# Editing a minibinder against a sulfurtransferase

The target is a sulfurtransferase from Halalkalibacter akibai.

Target sequence: MPVNGINYFDLESDQLRKEVVLVDVRDYNGATKLPVEGVIHLPFAYIKRHFREIKSKEVVLVVSDPILLNLSVRFLRRKGFHVIGCYRPDHLVIQESEVKQVKA

Starting binder sequence: MLRLIVRIFLYVFRKALKKAFGGGASERAIEDPEMMEMLQDGRLLFEAYRAAKSEEKRRKYERYMEAFMEMFLDVLEEREKERKKQ

This is the structural model for those sequences.
């Protein structure tokens, strides 16, 4: 089951509240190719050791793909974070259909 | 020929499935929805690995598998501790 309750943000046009922390869970290679400013960079491979560095319970994730999104949201929600949404810097056009519409 | 990390992932995943569904009794198969969702995550991750068309993507999914295994094993351990407290 894909995770529920995830909104897609466009950080070029959307403003996040002060309380929201932007956490980039992409691996180093992806984050270097398409950098996102204002993030705490915590790759999924290391987030189990470092999630306590996230100083807010409200989080928006920077992700590269739906698998990373599901894995990261499930982990962080298990740790008590409120994951509000995500931003996919390399996927601006059809993200709603991939997340909410259809798996077939 | 699967790389070693993928073989370890599959071993852990199959062992967890056996534990979640019970070897001879299946009445425990649906008692832990979070565990079932994580098992589905593991399955989808492996399928994404198999479908990857570049070495870069396969390496990425291998790193996800390694992290997922550690997280999954932690959840299994927590469930076991909860059962022992009874």
């Amino acid at each position: 089951m894909p995770v529920n309750g995830i909104n897609y943000f466009d950080l070029e046009s959307d403003q996040l509240r002060k309380e929201v922390v932007l956490v980039d869970v992409r691996d180093y290679n992806g984050a270097t190719k398409l950098p996102v400013e204002g993030v705490i960079h915590l790759p999924f491979a290391y987030i189990k050791r470092h999630f306590r560095e996230i100083k807010s319970k409200e989080v928006v994730l920077v992700v590269s793909d739906p698998i990373l999104l599901n894995l990261s949201v499930r982990f962080l929600r298990r740790k008590g974070f409120h994951v509000i949404g995500c931003y996919r810097p390399d996927h601006l056009v059809i993200q709603e259909s991939e997340v909410k519409q259809v798996k077939a | 020929m699967l790389r070693l990390i993928v073989r370890i992932f599959l071993y852990v995943f199959r062992k967890a499935l056996k534990k979640a569904f019970g070897g001879g009794a299946s009445e425990r198969a649906i008692e832990d929805p979070e565990m079932m969702e994580m098992l589905q995550d593991g399955r989808l991750l492996f399928e994404a690995y198999r479908a990857a068309k570049s070495e870069e993507k396969r390496r990425k999914y291998e790193r996800y598998m390694e992290a997922f295994m550690e997280m999954f094993l932690d959840v299994l351990e927590e469930r076991e501790k909860e059962r022992k407290k009874q």

All structures and binding effects described here come from computation, and none has been measured.

## A20V and M71I

The A20V, M71I variant shows a predicted gain in binding over the starting design, our first template. On binder helix 3, I71 rests against target F44, K48 and F75, just as methionine did. The stiffer, branched isoleucine may fill this partly aromatic patch while giving up less freedom of movement. Binder position 20, in helix 1, stays out of the interface, but the two edits cannot be judged separately. Both enter the template.

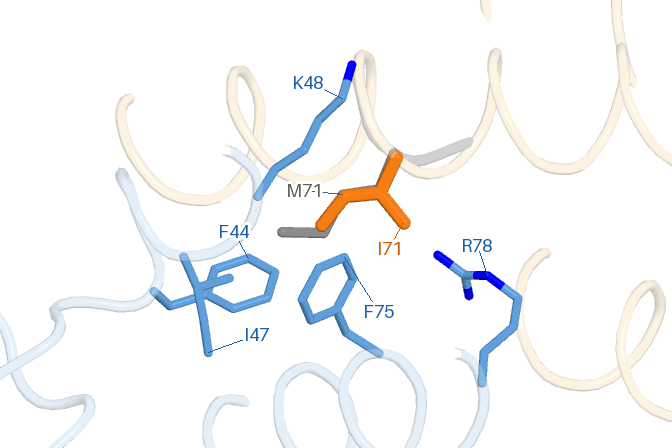
M71I beside target F44, I47, K48, F75 and R78, with the old side chain in gray, the new one in orange and target residues in blue. In every panel, a dashed line is a polar contact in that particular model; a bond that most other predictions lack is treated as absent in the text.

## E56M and E78D

With E56M and E78D built in, the binder is expected to be an equally tight partner. Binder E56 gives up a hydrogen bond to target N29 and a salt bridge to K33, leaving methionine to graze N29. Binder D78 forms a salt bridge with target R78, which the glutamate only brushed. The changes may offset each other, or both may matter little. The template stays.

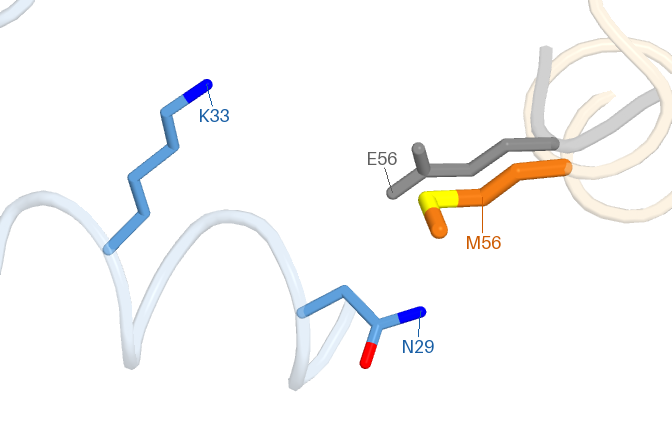
E56M with target N29 and K33.

## Q40M, E56I and A67I

The Q40M, E56I, A67I variant is predicted to bind about as well as the template. Binder position 40 loses a faint contact with target M1, and position 56 lets go of target N29 and K33. Binder I67 keeps alanine's neighbors, target F44 and A45, and also reaches K48 and F75. The whole binder shifts, perhaps to make room for isoleucine, and helix 2 trades several contacts. None of the edits is kept.

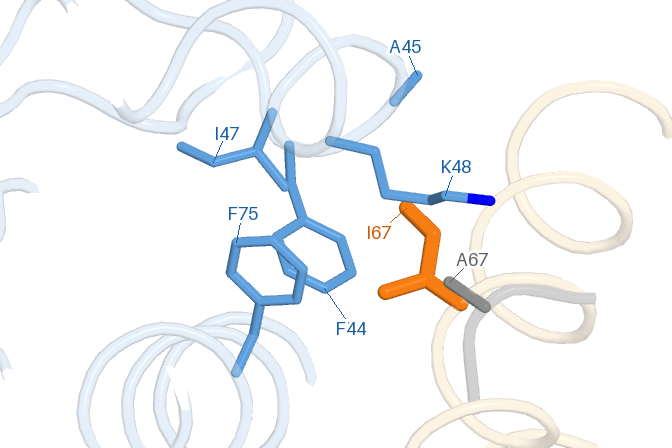
A67I among target F44, A45, I47, K48 and F75, with the old binder laid onto the new pose.

## A67K and I71F

The sequence containing A67K and I71F is predicted to bind with unchanged tightness. Binder K67 lies against target F44 and A45, as alanine did. Binder F71 keeps target F75 but exchanges F44 and K48 for R74 and R78. The ring seems to move the packing along the surface without a net benefit, and the template is unchanged.

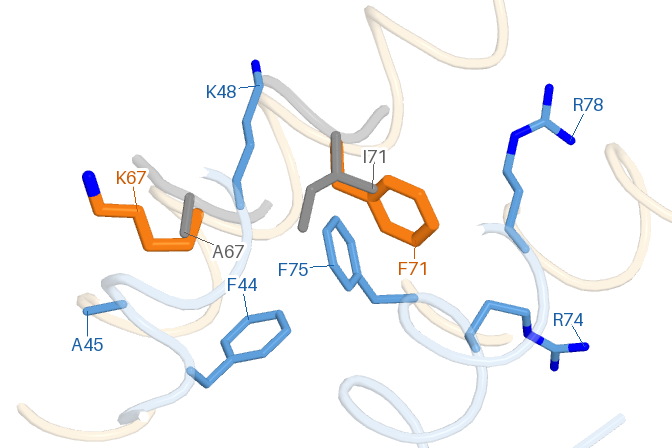
I71F and A67K with target F44, A45, K48, R74, F75 and R78.

## A48D and A67G

For A48D with A67G, the model expects binding to rise. Binder position 48 only skims target I67 before and after, and G67 has less contact with target F44 and A45 than alanine had. The new interactions appear elsewhere: binder D41 hydrogen-bonds to target N70, and binder Y64 to target S64 and D65. Removing a methyl group may let the helices settle into a better fit, though the aspartate could also contribute. Both edits are carried forward.

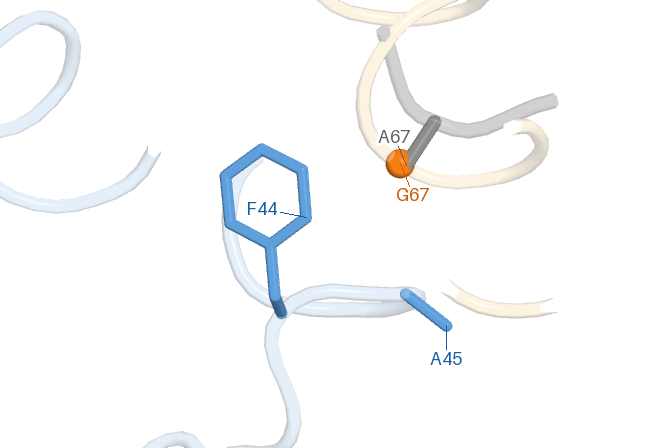
A67G opposite target F44 and A45.

## E37W and E70R

E37W with E70R is predicted to be a wash. Binder W37 spreads over target M1, P2 and R74 but forfeits the salt bridge to R74. Binder R70 loses the bridge to target R49 and instead hydrogen-bonds to the backbone of A45. The new contacts plausibly repay the lost charge pairs, and neither edit is adopted.

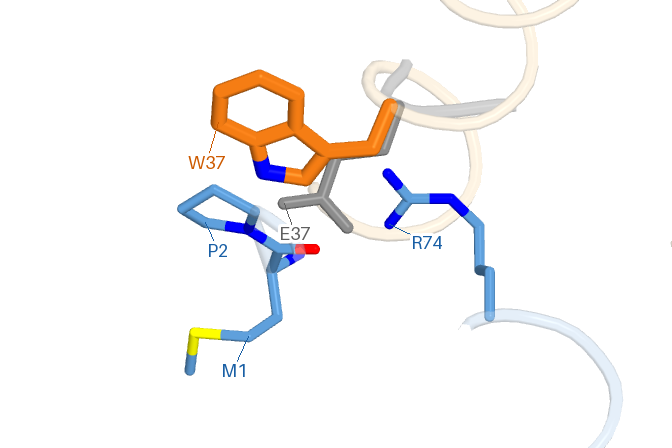
E37W with target M1, P2 and R74.

## K60D and F68V

Computed binding for the K60D, F68V variant shows a loss relative to the template. Binder K60 formed a salt bridge with target D65, whereas D60 places a negative charge near target D27. Replacing attraction with repulsion is a reasonable explanation. However, binder V68 may share the cost: it keeps target L71 and adds F44, but offers less hydrophobic bulk than phenylalanine. Both edits are dropped.

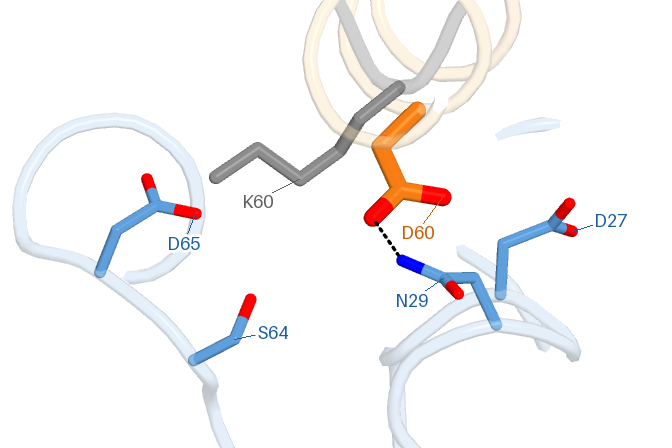
K60D near target D27, N29, S64 and D65.

## D48N and E66R

If D48N and E66R are introduced, the target is predicted to hold the binder just as firmly. Binder N48 sits more fully against target I67 than aspartate did, while position 66 only grazes target A45 with either charge. Neither negative charge appears essential, which makes sense for residues without a salt-bridge partner. The template stands.

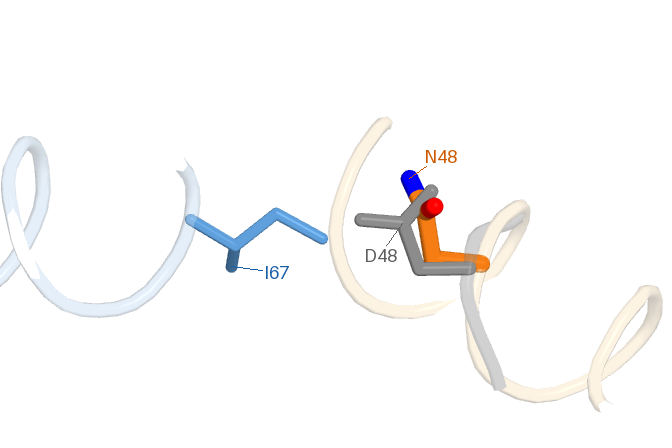
D48N next to target I67.

## M38F, K60Q and K85R

The M38F, K60Q, K85R variant is expected to bind about as avidly as the template. Binder F38 leans on target R74 and R78, where methionine only brushed R74. Binder Q60 trades the salt bridge with target D65 for a hydrogen bond to S64, and binder position 85 remains unengaged. A neutral polar residue thus seems acceptable beside this acidic patch, at least in this combination. No edit is retained.

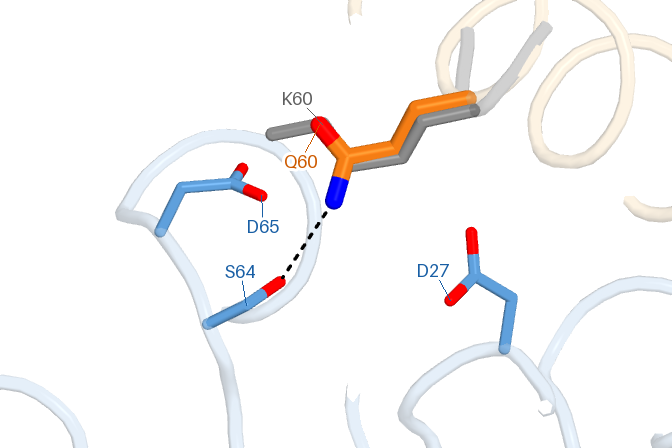
K60Q near target D27, S64 and D65.

## D41W, Y61I and F68V

The sequence containing D41W, Y61I and F68V is predicted to bind far more loosely. Binder W41 still contacts target L71 and R74, but loses aspartate's salt bridge to R74 and hydrogen bond to N70. Binder position 61 loses its slight contact with target I67, and V68 again meets target F44 and L71. Losing the polar anchor is probably costly, although F68V has now appeared in two weakened variants. All three edits are discarded.

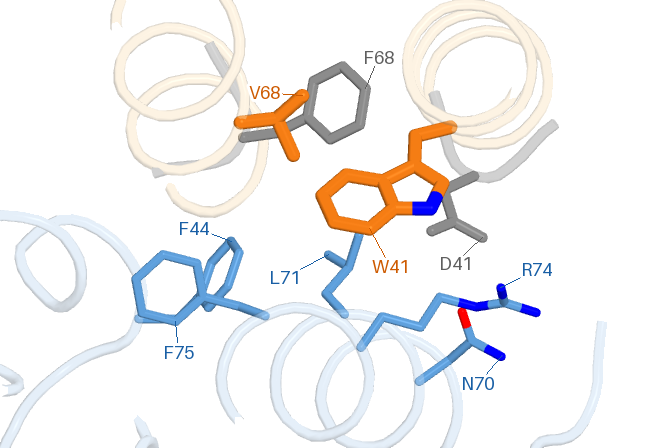
D41W and F68V with target F44, N70, L71, R74 and F75.

## M38E, E66Y and D74S

For M38E, E66Y and D74S together, the model expects binding to fall. Two formerly marginal positions gain contacts: binder E38 pairs with target R78, and binder Y66 lies against target A45. Binder S74, however, loses the salt bridge to target K48 and most of its contact there. That loss may outweigh the additions, or a charge may sit poorly at binder position 38. The template is kept.

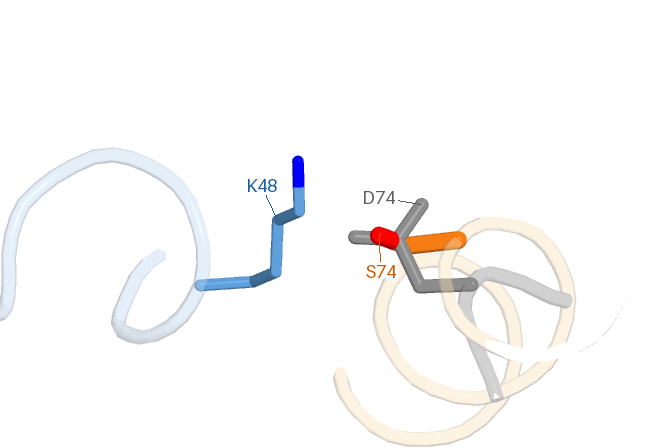
D74S beside target K48.

## E34V, E66G and G67K

The combination of E34V, E66G and G67K is expected to be a large setback. The binder cannot be placed reliably on the target, so only the old contacts offer clues. Valine cannot make binder E34's salt bridge to target R78, glycine at 66 may loosen helix 3, and lysine at 67 may crowd target F44 and A45. An earlier variant tolerated that lysine, so any crowding must depend on context. Nothing is carried forward.

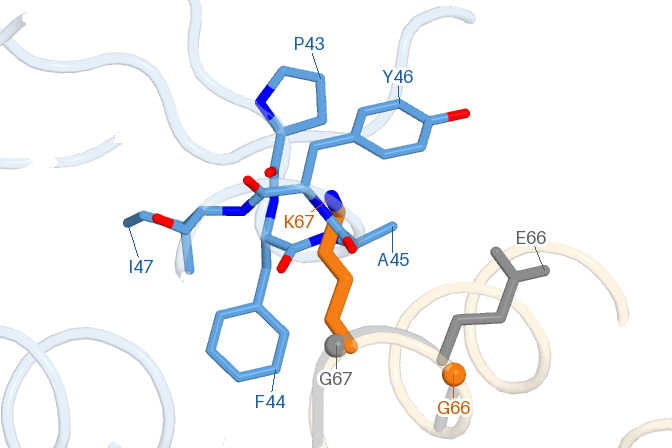
G67K and E66G near target P43, F44, A45, Y46 and I47, with the variant laid onto the earlier design's pose.

## E34W, K53R and F72M

For the E34W, K53R, F72M variant, the computed result is a gain in binding over the template. Binder W34 replaces a salt bridge to target R78 with packing against R74 and R78, plus a hydrogen bond to the R74 backbone. An indole ring suits arginine, offering a broad, electron-rich face to its positive charge.

Nearby, binder M38 settles against target L71 and R74, while binder D41 loses its hydrogen bond to target N70. Binder positions 53 and 72 have no lasting target contact before or after. Tryptophan is therefore the most visible explanation, though indirect effects of the other edits remain possible. All three join the template.

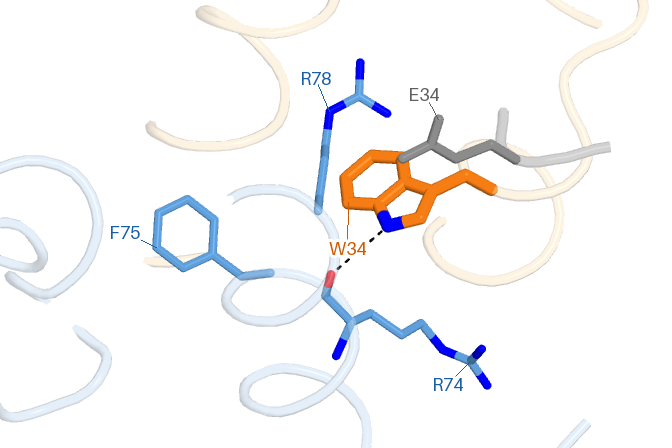
E34W with target R74, F75 and R78.

## I30A, D48A and Y64W

Adding I30A, D48A and Y64W is expected to leave the binder an equally good partner. Binder W64 loses tyrosine's hydrogen bonds to target S64 and D65, but still covers D65 and L68 and adds I67. Extra surface may compensate for the missing hydroxyl. Binder A48 eases away from target I67, and binder loop position 30 stays clear of the interface. The template does not change.

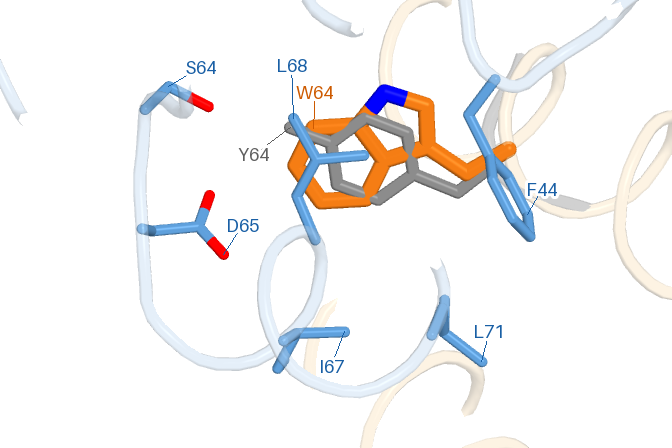
Y64W among target F44, S64, D65, I67, L68 and L71.

## M38R and E78K

The M38R, E78K variant is predicted to bind less avidly than the template. Binder M38 nestled against target L71 and R74, whereas arginine brings a positive charge next to R74. Binder K78 loses the salt bridge to target R78, and binder W34 also loses its hold on target R74. Both edits add positive charge facing an arginine-rich helix, so repulsion is a plausible cause. Neither is kept.

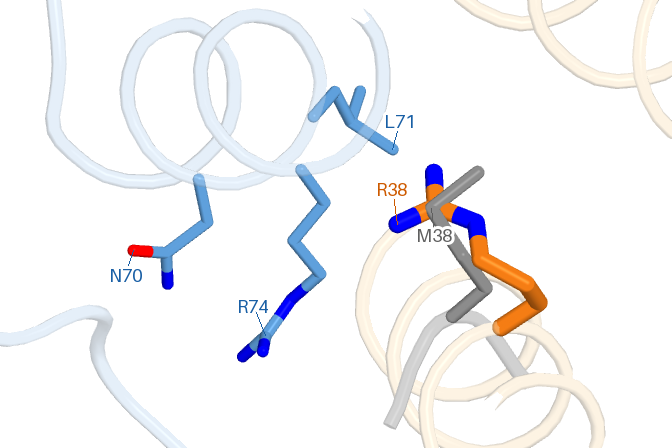
M38R near target N70, L71 and R74.

## E56F and E78N

The sequence containing E56F and E78N is modelled as binding with unchanged tightness. Binder F56 rests on target N29 without the former hydrogen bond or the salt bridge to K33, and binder N78 releases target R78. Two salt bridges disappear at no evident cost, suggesting that they contribute little, as is common when water competes for the charges. The template remains.

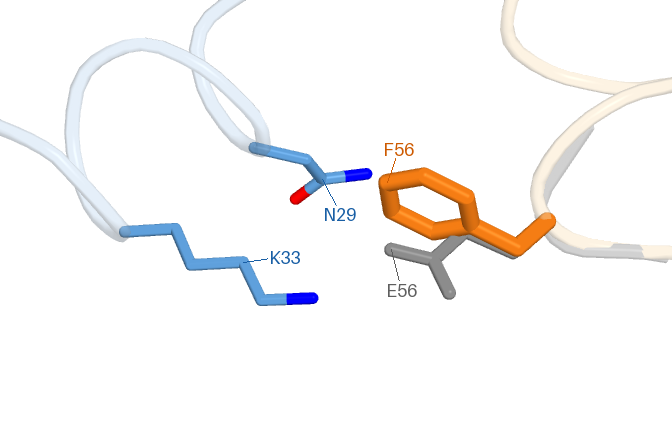
E56F with target N29 and K33.

## F68W and D74T

For F68W with D74T, the model expects binding to hold. Binder W68 presses on target L71, which phenylalanine only skims in this template. Binder T74 stays against target K48 but gives up salt bridges to K48 and K79. Added packing, including binder Y64 against target L71, may make up the difference. The edits are left out.

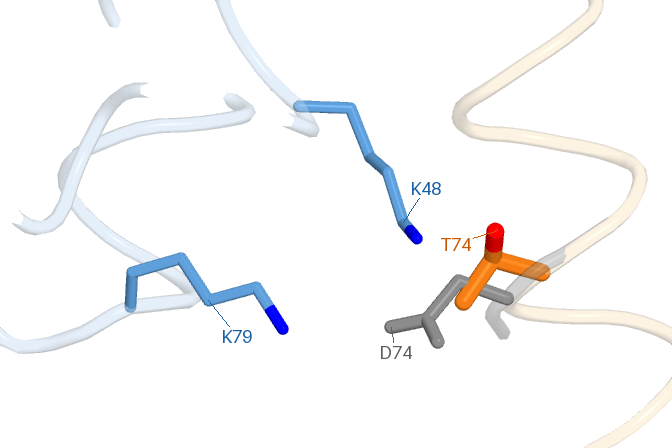
D74T beside target K48 and K79.

## E37Q, G67L and D74T

Together, E37Q, G67L and D74T are predicted to be a major setback. Binder Q37 keeps a hydrogen bond to target R74 in place of a salt bridge and loses M1. Binder T74 again lacks its salt bridges, and L67 puts bulk against target F44 and A45, which glycine scarcely met. Farther away, binder E56 parts from target N29 and K33.

Earlier variants tolerated losing either acid, so leucine may be disturbing the fit, or the losses may add up. The template is retained.

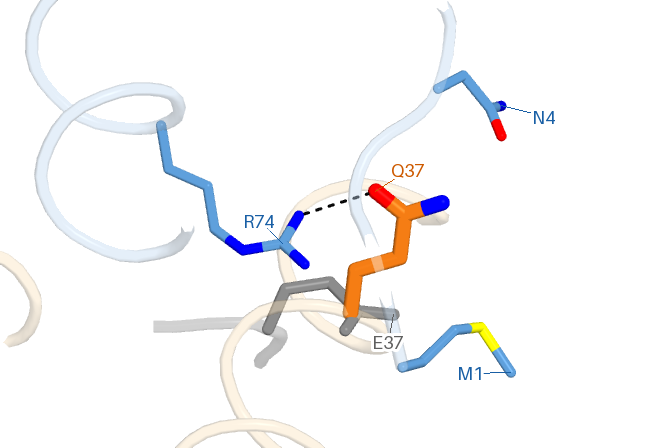
E37Q with target M1, N4 and R74.

## E66D and E78A

Predicted binding for the E66D, E78A variant is on a par with the template. Binder D66 contacts target A45 as glutamate did, while binder A78 gives up the salt bridge to target R78. That bridge again looks dispensable, and neither edit is taken up.

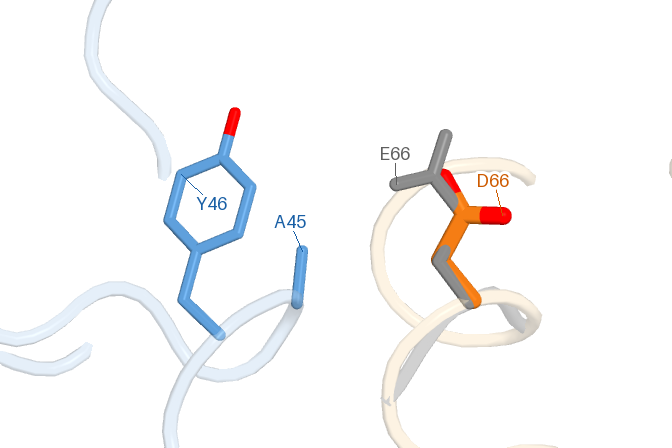
E66D near target A45 and Y46.

## The resulting design

The best design carries A20V, E34W, A48D, K53R, A67G, M71I and F72M. It is predicted to bind far better than the starting binder, with a confidently modelled interface.

Final binder sequence: MLRLIVRIFLYVFRKALKKVFGGGASERAIEDPWMMEMLQDGRLLFEDYRAARSEEKRRKYERYMEGFMEIMLDVLEEREKERKKQ

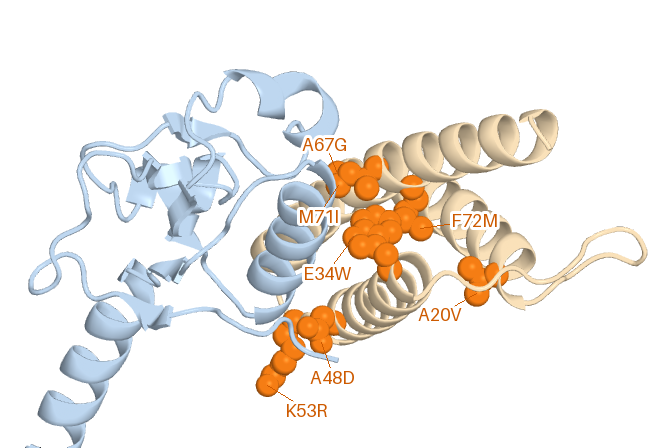
The whole final complex, with the target in pale blue, the binder in pale orange and side chains that differ from the start as orange spheres.

## What this target wants from a binder

On binder helix 2, the predictions favor aromatic, hydrophobic and acidic side chains around target L71, R74 and R78. Binder W34 covers the arginines, position 38 accepts methionine or phenylalanine, and E37 and D41 pair with target R74.

On helix 3, they favor hydrophobic I71 against target F44 and F75, aromatic residues at binder positions 64 and 68, and lysine or glutamine at 60, facing target S64 and D65. Glycine is the safest choice at binder position 67: larger residues are tolerated in an early template but accompany large losses in later ones. Binder E70 and D74 complement target R49, K48 and K79, though either charge can be lost when other contacts grow. Binder positions 48 and 56 are permissive, and 78 accepts acidic or small neutral residues.

The predictions disfavor positive charge at binder positions 38 and 78 together, and negative charge at 60. Glutamate at 38, tryptophan at 41 and valine at 68 also appear only in variants predicted to be weaker. Since every edit is tested alongside others, these preferences are inferences, and together they favor close packing with charges that complement the target's own.